# Redesigning an antibody interface with a LytR protein

The target is the LytR cell envelope-related transcriptional attenuator from Kribbella: MPSSAPASEPTPTTAPSTGASIPPSERPAVEMYNNTSRKGLAEDVSIRARQAGWTVAGADNWHGKIVGSTVYYPPGMQSEAAQLAKDIAISRTKDALANMKKDRLTVILTTDYAG

The starting antibody Fv, its residues prefixed H: (heavy) or L: (light) and numbered sequentially along each chain, is: VH: QVQLVQSGAEVKKPGSSVKVSCKASGGTFREYVISWVRQAPGQGLEWMGWINVYEDYTNYAQKFQGRVIITADESSNTAYMELNSLKSEDTAVYYCAKDRDDFTGSPSGSSSDVLDIWGQGTMVTVSS VL: DIVLTQTPLSLPVSLGDQASISCRSSQSLLDDDGETFLHWYLQKPGQSPKLLIYKVSDRASGVPDRFSGSGSGTDFTLKISRVEAEDLGVYFCSQEGLDKPITFGAGTKLELK

The predicted pose of the binder on its target:
Amino acid sequence: MPSSAPASEPTPTTAPSTGASIPPSERPAVEMYNNTSRKGLAEDVSIRARQAGWTVAGADNWHGKIVGSTVYYPPGMQSEAAQLAKDIAISRTKDALANMKKDRLTVILTTDYAG
Amino acid sequence: QVQLVQSGAEVKKPGSSVKVSCKASGGTFREYVISWVRQAPGQGLEWMGWINVYEDYTNYAQKFQGRVIITADESSNTAYMELNSLKSEDTAVYYCAKDRDDFTGSPSGSSSDVLDIWGQGTMVTVSS
Amino acid sequence: DIVLTQTPLSLPVSLGDQASISCRSSQSLLDDDGETFLHWYLQKPGQSPKLLIYKVSDRASGVPDRFSGSGSGTDFTLKISRVEAEDLGVYFCSQEGLDKPITFGAGTKLELK
């Protein structure tokens, strides 16, 4: 006689969906860059990122002409970039540029940043 | 080698518009930031605005806001500057110039953000 | 907008002279990283401007070492140690600050006299 099928998992409750979060111990470091003349912007957003559980390895200035604030990610870190972008209220994610470190996420903040 | 070649001289009446072209060769045009700079006869240089070609993102000098339109066409490697409602004071040589850095930039200590490649200039004469 | 004031507007020289051109900014050009995007161009008659010096003191490719730039904050200088005939023309300073319109000085005409 055939064996019985395994039991199915219970249905989750109807709480608001927050999606799966990447555990902090699995997250890459973050470098935070200010591409504006607003003093202290990279430091302020670094505080927000740390409050969301990210390790910010540095804050500095960037000199570019990009249209909006962006989280850049090396190959294999797109999910982490998406979560960081959500945590710091940035909508753009892009592949890391050649001058960016390959072991971390890089954030460039522009004048569009509202918080 | 990157080169910028502009359209020929134009004579215009007051109240009309002019559209100057700037064709790039020798590089990857969509990475460029192109500025437009004018020079009235016997006068200095006046920046009008720039375009980030790939993102179609422009920044205009306040003096020209509302009268200038800077555009780019990736398929032809050509940037354009259109100046509307021409006045005699708009008589000038109009230059396009490429920023040394691409639009994505770099850390400030590594940046060479400067206009290093210039077109030959386009004389626009506005006379009644 | 940042105003750049050049002095002198006309600089008569003899060949072999030292020449010095000043550019003064209406506000400091020193950014928070200690960088300054102050540039110098030479425009010869009938030609487009050509980059000479960028970021205060860095010579563009092919520019002879008789050209030097210096300065900080609001005060900048271009020096030519020994003027040659090919150096004659109009010199412009320019700034390209973060989030700011690009601006130019009015120019300094280096001419024989």
């Amino acid at each position: 006689m055939p064996s019985s099928a395994p039991a199915s998992e219970p249905t989750p409750t109807t709480a608001p969906s927050t999606g799966a979060s990447i555990p902090p111990s699995e997250r890459p470091a973050v470098e935070m860059y200010n591409n504006t003349s607003r003093k202290g912007l990279a430091e302020d957003v670094s505080i927000r990122a740390r409050q969301a559980g990210w390790t910010v390895a540095g804050a500095d200035n960037w000199h570019g002409k990009i249209v909006g604030s962006t989280v850049y990610y090396p190959p294999g870190m797109q999910s982490e970039a998406a979560q960081l972008a959500k945590d710091i209220a940035i909508s753009r994610t892009k592949d890391a540029l050649a001058n960016m470190k390959k072991d971390r996420l890089t954030v460039i903040l522009t004048t569009d940043y509202a918080g | 080698q990157v080169q910028l070649v502009q359209s020929g001289a134009e004579v215009k009446k007051p109240g009309s518009s002019v559209k100057v072209s700037c064709k790039a060769s020798g590089g990857t045009f969509r990475e460029y930031v192109i500025s437009w700079v004018r020079q009235a006869p016997g006068q200095g240089l006046e920046w009008m605005g720039w375009i980030n070609v790939y993102e179609d993102y422009t920044n205009y000098a306040q003096k020209f806001q509302g009268r200038v339109i800077i555009t780019a066409d990736e398929s032809s490697n050509t940037a354009y500057m259109e100046l509307n409602s021409l006045k005699s004071e708009d008589t000038a040589v109009y230059y396009c110039a490429k920023d040394r850095d691409d639009f994505t930039g770099s850390p400030s200590g590594s940046s060479s953000d400067v206009l290093d490649i210039w077109g030959q200039g386009t004389m626009v004469t506005v006379s009644s | 907008d940042i105003v750049l004031t050049q002095t002198p507007l006309s600089l008569p020289v003899s060949l072999g002279d030292q020449a010095s051109i000043s550019c003064r900014s209406s506000q400091s050009l020193l950014d928070d990283d200690g960088e300054t995007f102050l540039h110098w161009y030479l425009q010869k008659p009938g030609q487009s401007p050509k980059l000479l010096i960028y970021k205060v003191s860095d010579r563009a490719s092919g520019v002879p070492d008789r050209f030097s730039g210096s300065g900080s904050g609001t005060d900048f200088t271009l020096k030519i140690s020994r003027v040659e005939a090919e150096d004659l023309g109009v010199y412009f300073c320019s700034q390209e600050g973060l989030d700011k319109p690009i601006t130019f000085g009015a120019g300094t005409k280096l001419e024989l006299k």

All structures and effects here come from comparing computed models of the complex, and none is measured.

## CDR-H2, CDR-H3 and CDR-L3

The first design is H:E55P + H:T104S + L:E96R. H:Glu55 forms a salt bridge with target Arg92 and hydrogen-bonds to the Val67 backbone, H:Thr104 contacts target Trp62 and Leu97, and L:Glu96 pairs with target Lys65. The modelled interaction gets much weaker, so the starting Fv remains the parent, the best design so far. No reliable pose emerges, plausibly because the salt bridges are gone and an arginine now faces a lysine.

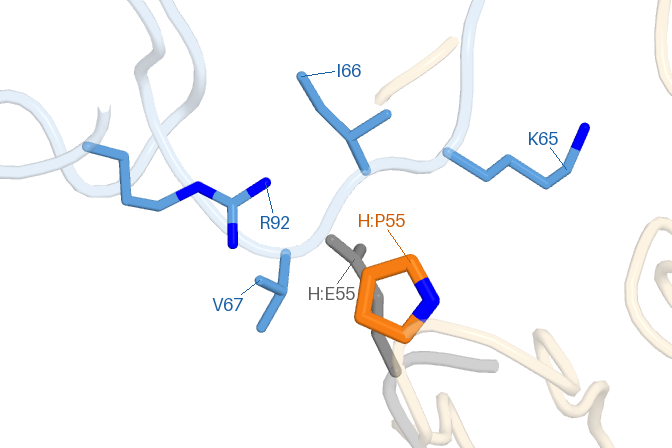
H:E55P beside target Lys65, Val67 and Arg92, with the old side chain gray, the new one orange and target residues blue. In every panel, a dashed line is a polar contact in that particular model; the text goes by what most predictions agree on, which may be fewer bonds.

In H:Y57F + L:L98S, the original tyrosine lies against target Lys65, Ile66 and Val67, and the leucine against Asn35, Thr36 and His63. The pair is predicted to be deleterious. Phenylalanine keeps only Val67, and serine merely grazes His63, suggesting a loss of buried surface.

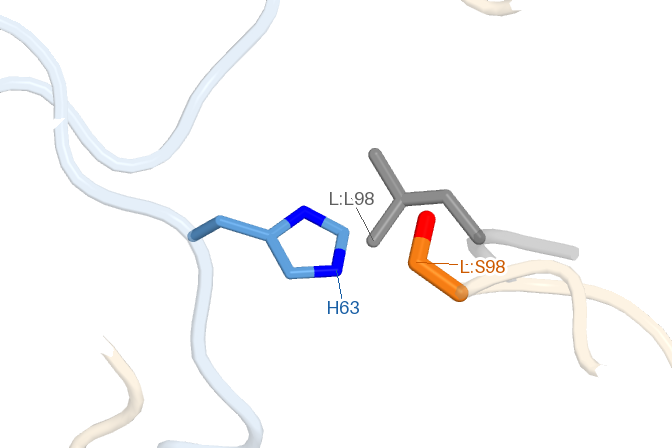
L:L98S beside target His63.

H:S108K + L:L98M changes that leucine again, along with a serine whose backbone bonds to that of target Asn61. This is predicted to weaken binding. Lysine finds no stable partner, and methionine retains only target His63. Either loss could be responsible.

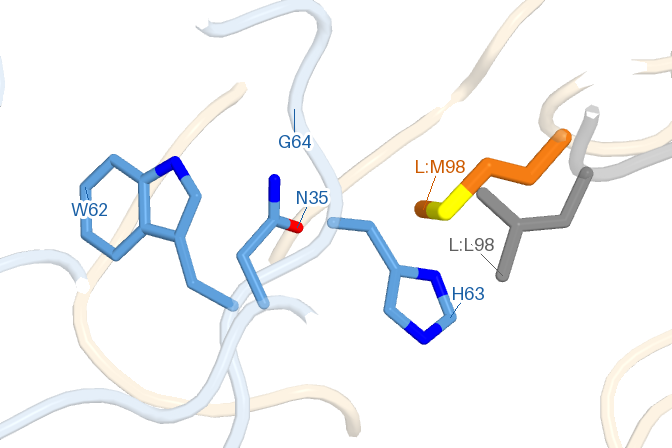
L:L98M with target Asn35, Trp62 and His63.

H:T104V + L:D99G replaces the threonine near target Trp62 and an aspartate that hydrogen-bonds to target Ser37 and touches Thr36 and Thr111. The modelled interaction gets weaker. Valine keeps the backbone bond to Trp62 and adds packing against Trp62 and Ile66, but glycine holds none of the aspartate's contacts, a loss that may outweigh the gain.

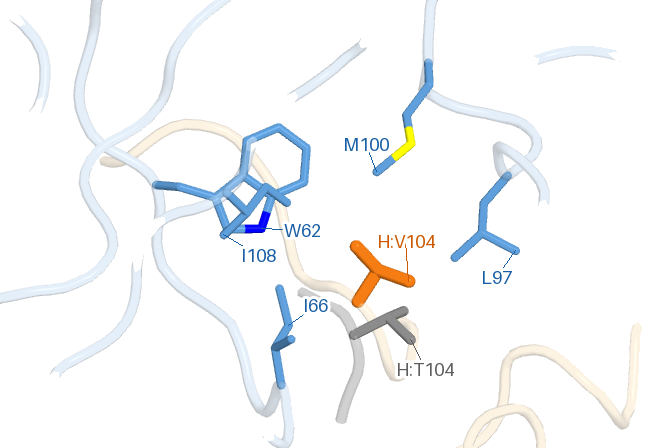
H:T104V among target Trp62, Ile66 and Leu97.

H:N52H + H:T104A + H:P107V alters the same threonine, an asparagine bonded to the backbone of target Lys65, and a proline resting on target Tyr33 and Trp62. The combination is predicted to be strongly deleterious. Alanine and valine preserve the old contacts, whereas histidine disengages and nearby H:Glu55 loses its bond to target Val67. Disturbed hydrogen bonding in CDR-H2 is a likely cause, though it is not isolated.

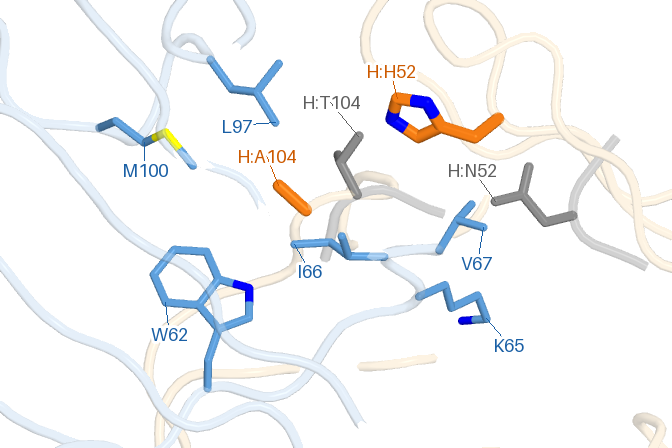
H:T104A and H:N52H with target Trp62, Lys65, Val67 and Leu97.

H:E55R + H:P107I revisits that proline and the glutamate paired with target Arg92. Predicted binding weakens sharply, and the antibody cannot be placed with confidence. Repulsion between the arginines may contribute, but the simpler inference, which also fits proline at H:55, is that the glutamate itself matters.

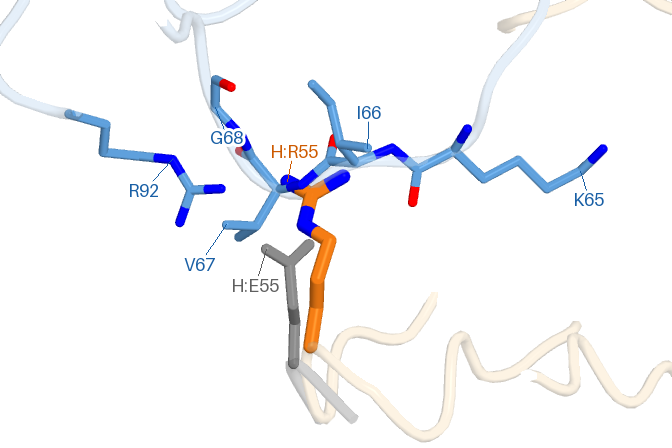
H:E55R near target Val67 and Arg92.

## Around target Asn61 and His63

In H:W50Y + H:P107Y + L:D33H, the old tryptophan lies against target Lys65, the proline against Tyr33 and Trp62, and the aspartate against Asn61, close to the like-charged Asp60. The design is predicted to be deleterious. Histidine removes that charge pairing and bonds to the backbone of target Thr36, and H:Tyr50 still meets Lys65. However, H:Tyr107 misses Tyr33 and CDR-H2 loses contacts at target Ile66 and Val67, which may cost more.

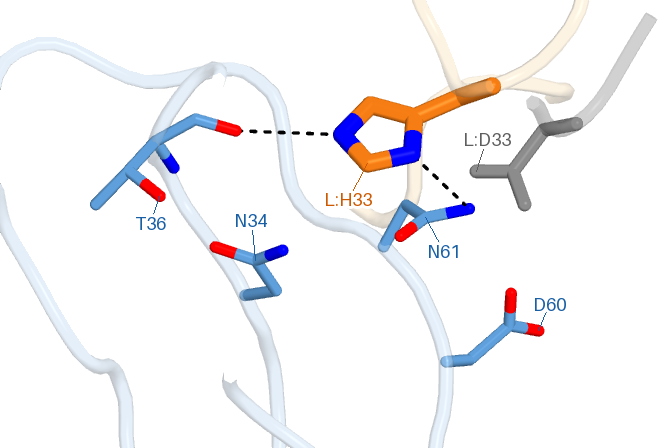
L:D33H with target Thr36, Asp60 and Asn61.

H:S111T adds a methyl group to a serine touching target His63. The modelled interaction gets weaker. Threonine still touches His63, and the contacts do not explain the result.

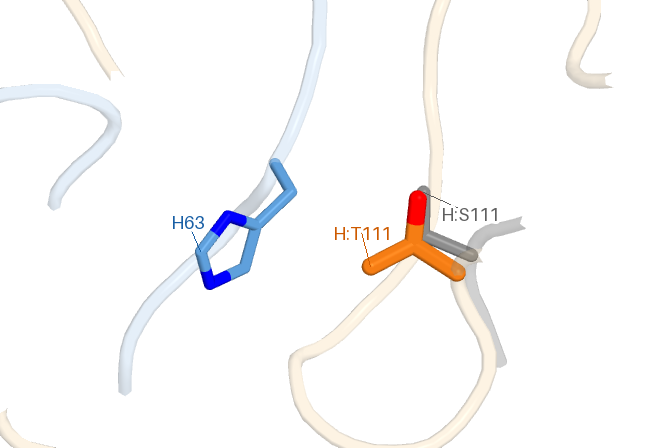
H:S111T beside target His63.

L:F37W enlarges an aromatic ring that also rests against target His63. It is predicted to strengthen binding, and this design becomes the parent. Tryptophan keeps the same partner, while H:Asp113 loses its hydrogen bond to it. The broader indole probably covers the histidine ring more fully.

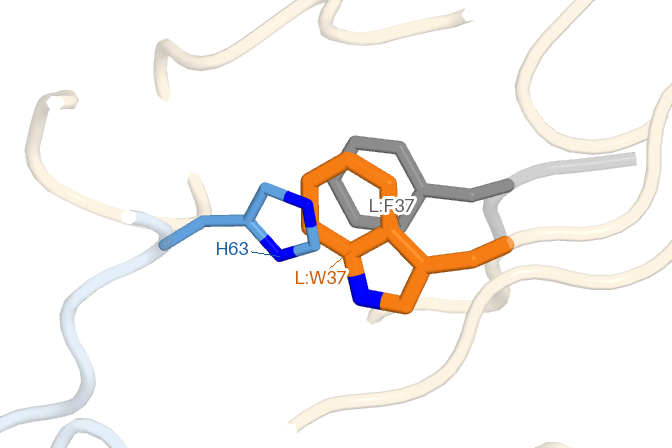
L:F37W beside target His63.

## CDR-H3 along the target backbone

On the parent carrying L:Trp37, H:T104F + H:G105A changes residues whose backbones bond to target Trp62 and Asn99, respectively. The pair is predicted to be deleterious. Phenylalanine still reaches target Leu97, but those bonds disappear, as does the one from H:Phe103 to target Lys65. The added bulk may push the loop out of register.

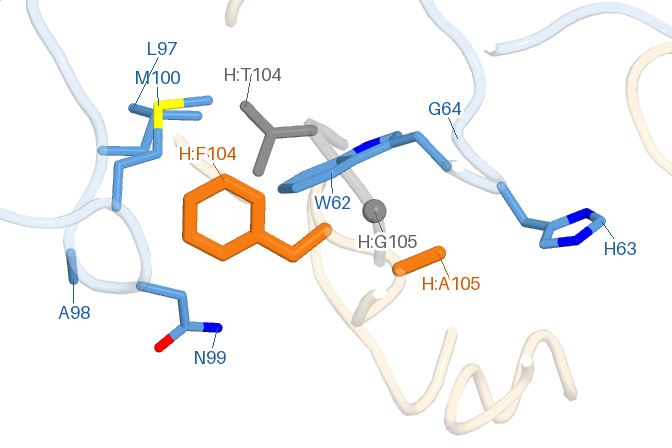
H:T104F + H:G105A with target Trp62, Leu97 and Asn99.

H:F103L + H:G105R + H:S108N replaces that glycine, the phenylalanine contacting target Lys65 and Ile66, and the serine now bonded to target Asn61 and Trp62. The modelled interaction gets weaker, and the pose shifts. Leucine and asparagine make little or no contact. Arginine reaches target Tyr33, Trp62 and Asn99 but sits near the positive Lys101. Lost backbone bonds and charge repulsion could both contribute.

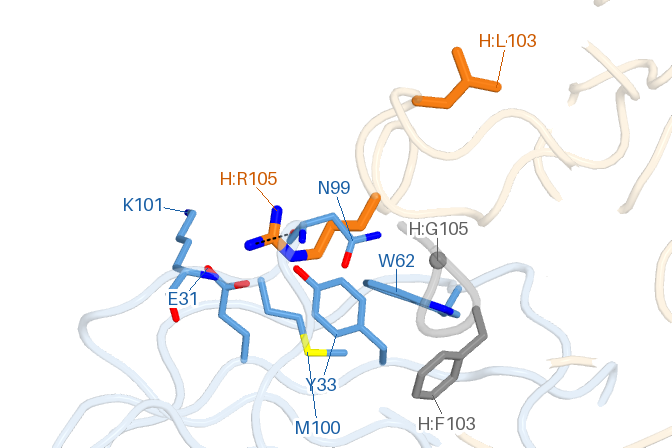
H:G105R and H:F103L with target Tyr33, Trp62, Asn99 and Lys101.

H:G105L + H:S106N + H:D113S changes the glycine again, a serine bonded backbone to backbone with target His63, and an aspartate that touches His63 and pairs with Lys65. This is predicted to weaken binding. In a shifted pose, leucine meets target Trp62 and Leu97, asparagine only skims the surface, and H:Ser113 offers Lys65 a hydrogen bond in place of a salt bridge. The lost charge may matter, and so may the glycine's flexibility.

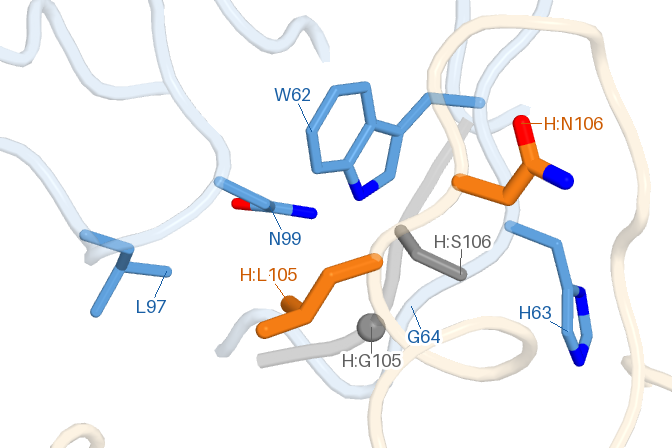
H:G105L and H:S106N with target Trp62, His63, Leu97 and Asn99.

## Near target Lys39 and Asp60

L:D32L puts a hydrophobic side chain where an aspartate touches target Lys39. The mutation is predicted to be deleterious. Leucine contacts target Ser37 and Lys39, while H:Phe103 and H:Ser108 lose contacts elsewhere. This polar patch probably suits a side chain that can hydrogen-bond.

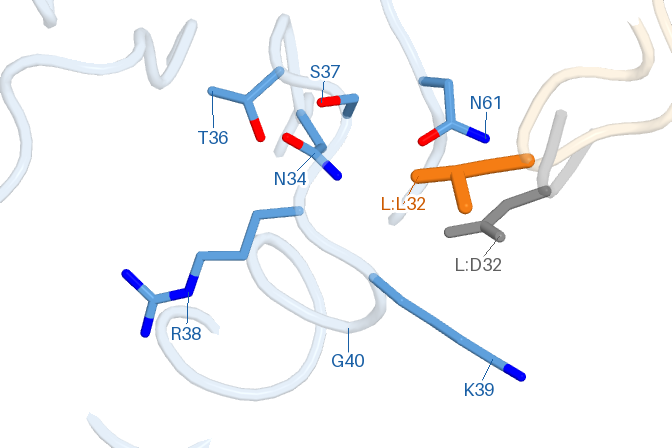
L:D32L with target Thr36, Ser37 and Lys39.

H:S108D introduces an acid at the serine that bonds to target Asn61 and Trp62. The modelled interaction gets far weaker, leaving no dependable pose to inspect. Repulsion from nearby target Asp60 is a reasonable guess.

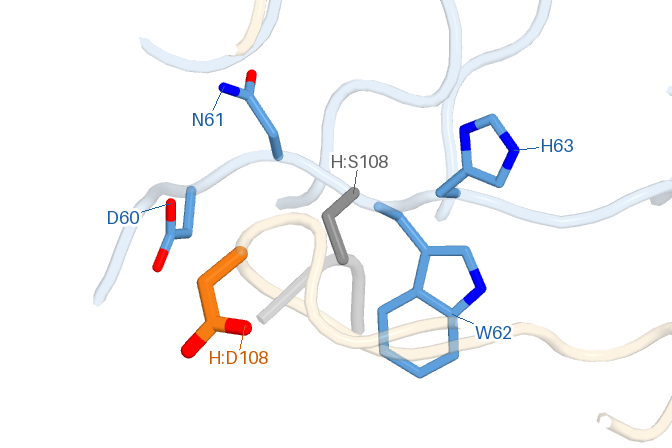
H:S108D near target Asp60, Asn61 and Trp62.

## The target stretch from Lys94 to Asn99

H:Y54H + H:F103H replaces a tyrosine with no lasting target contact and the phenylalanine at target Lys65 and Ile66. The pair is predicted to be beneficial, and both mutations join the parent. H:His54 lies against target Lys94 and Leu97 and bonds to the Asp95 backbone, while H:His103 only brushes Asn99. In CDR-H1, H:Arg30 gains a salt bridge to target Asp95, and H:Glu31 engages Leu97 and Ala98. The wider footprint probably offsets what CDR-H3 gives up, although neither mutation is tested alone.

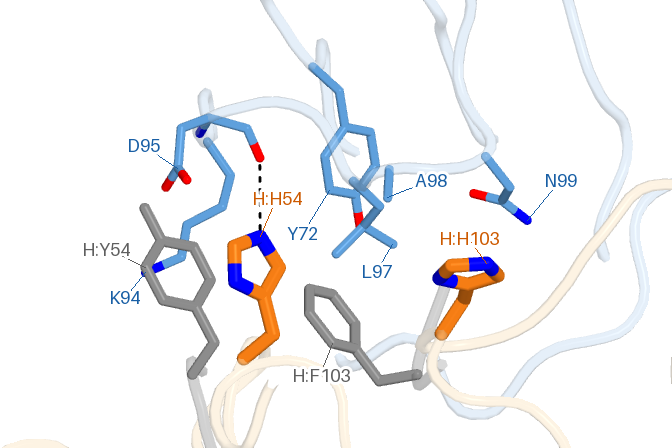
H:Y54H + H:F103H with target Lys94, Asp95, Leu97 and Asn99.

## Between target Tyr33 and Trp62

In H:P107M + H:S108K + L:D32R, the parent's proline rests on target Tyr33 and Trp62, its serine bonds to Asn61, and its aspartate just reaches Ser37. The modelled interaction gets stronger, and all three mutations are kept. Methionine and lysine make little or no contact, but L:Arg32 hydrogen-bonds to the backbones of target Asn34, Thr36 and Trp62 and lies against Asn61. Its long reach and hydrogen-bond donors, which leucine lacks at this position, are the likeliest explanation, though its effect is not isolated.

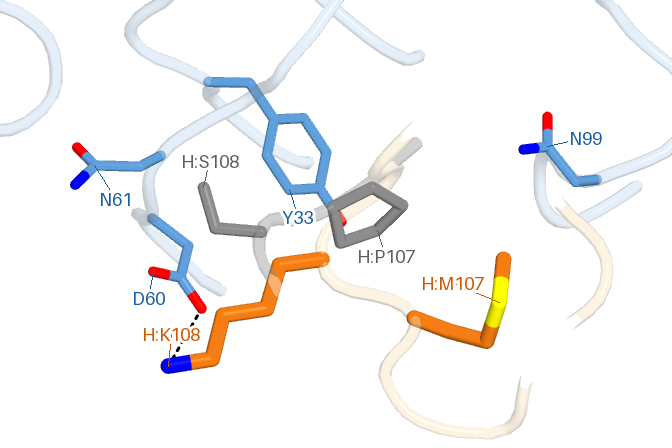
H:S108K and H:P107M with target Tyr33, Asp60, Asn61 and Asn99.

## The whole interface

The best design carries H:Y54H + H:F103H + H:P107M + H:S108K + L:D32R + L:F37W. Its interface is modelled with confidence, and its predicted binding is far stronger than that of the starting Fv.

Its sequence is: VH: QVQLVQSGAEVKKPGSSVKVSCKASGGTFREYVISWVRQAPGQGLEWMGWINVHEDYTNYAQKFQGRVIITADESSNTAYMELNSLKSEDTAVYYCAKDRDDHTGSMKGSSSDVLDIWGQGTMVTVSS VL: DIVLTQTPLSLPVSLGDQASISCRSSQSLLDRDGETWLHWYLQKPGQSPKLLIYKVSDRASGVPDRFSGSGSGTDFTLKISRVEAEDLGVYFCSQEGLDKPITFGAGTKLELK

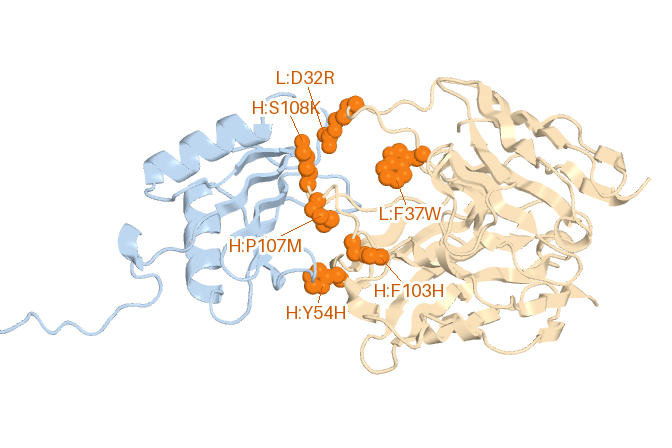
The final complex, with the target pale blue, the binder pale orange and side chains that differ from the start as orange spheres.

The predictions favor a binder that surrounds target Lys65 with acids (H:Asp99, H:Asp113 and L:Glu96) and packs it with H:Val33, H:Trp50 and H:Tyr57. Alongside, they favor keeping H:Asn52 on the target backbone and H:Glu55 opposite target Arg92. Target His63 is best served by a broad aromatic ring at L:37, with leucine retained at L:98 and serine at H:111.

At the edges, the models prefer polar side chains that reach exposed target backbone: arginine at L:32, and histidine at H:54 supported by H:Arg30 and H:Glu31. Both preferences are inferred from combined mutations, and the new residues at H:103, H:107 and H:108 may simply be tolerated.

Single mutations argue against aspartate at H:108, leucine at L:32 and threonine at H:111. Less directly, the predictions also disfavor reversing the charges that face target Lys65 and Arg92, removing the side chain of L:Asp99, and enlarging H:Gly105.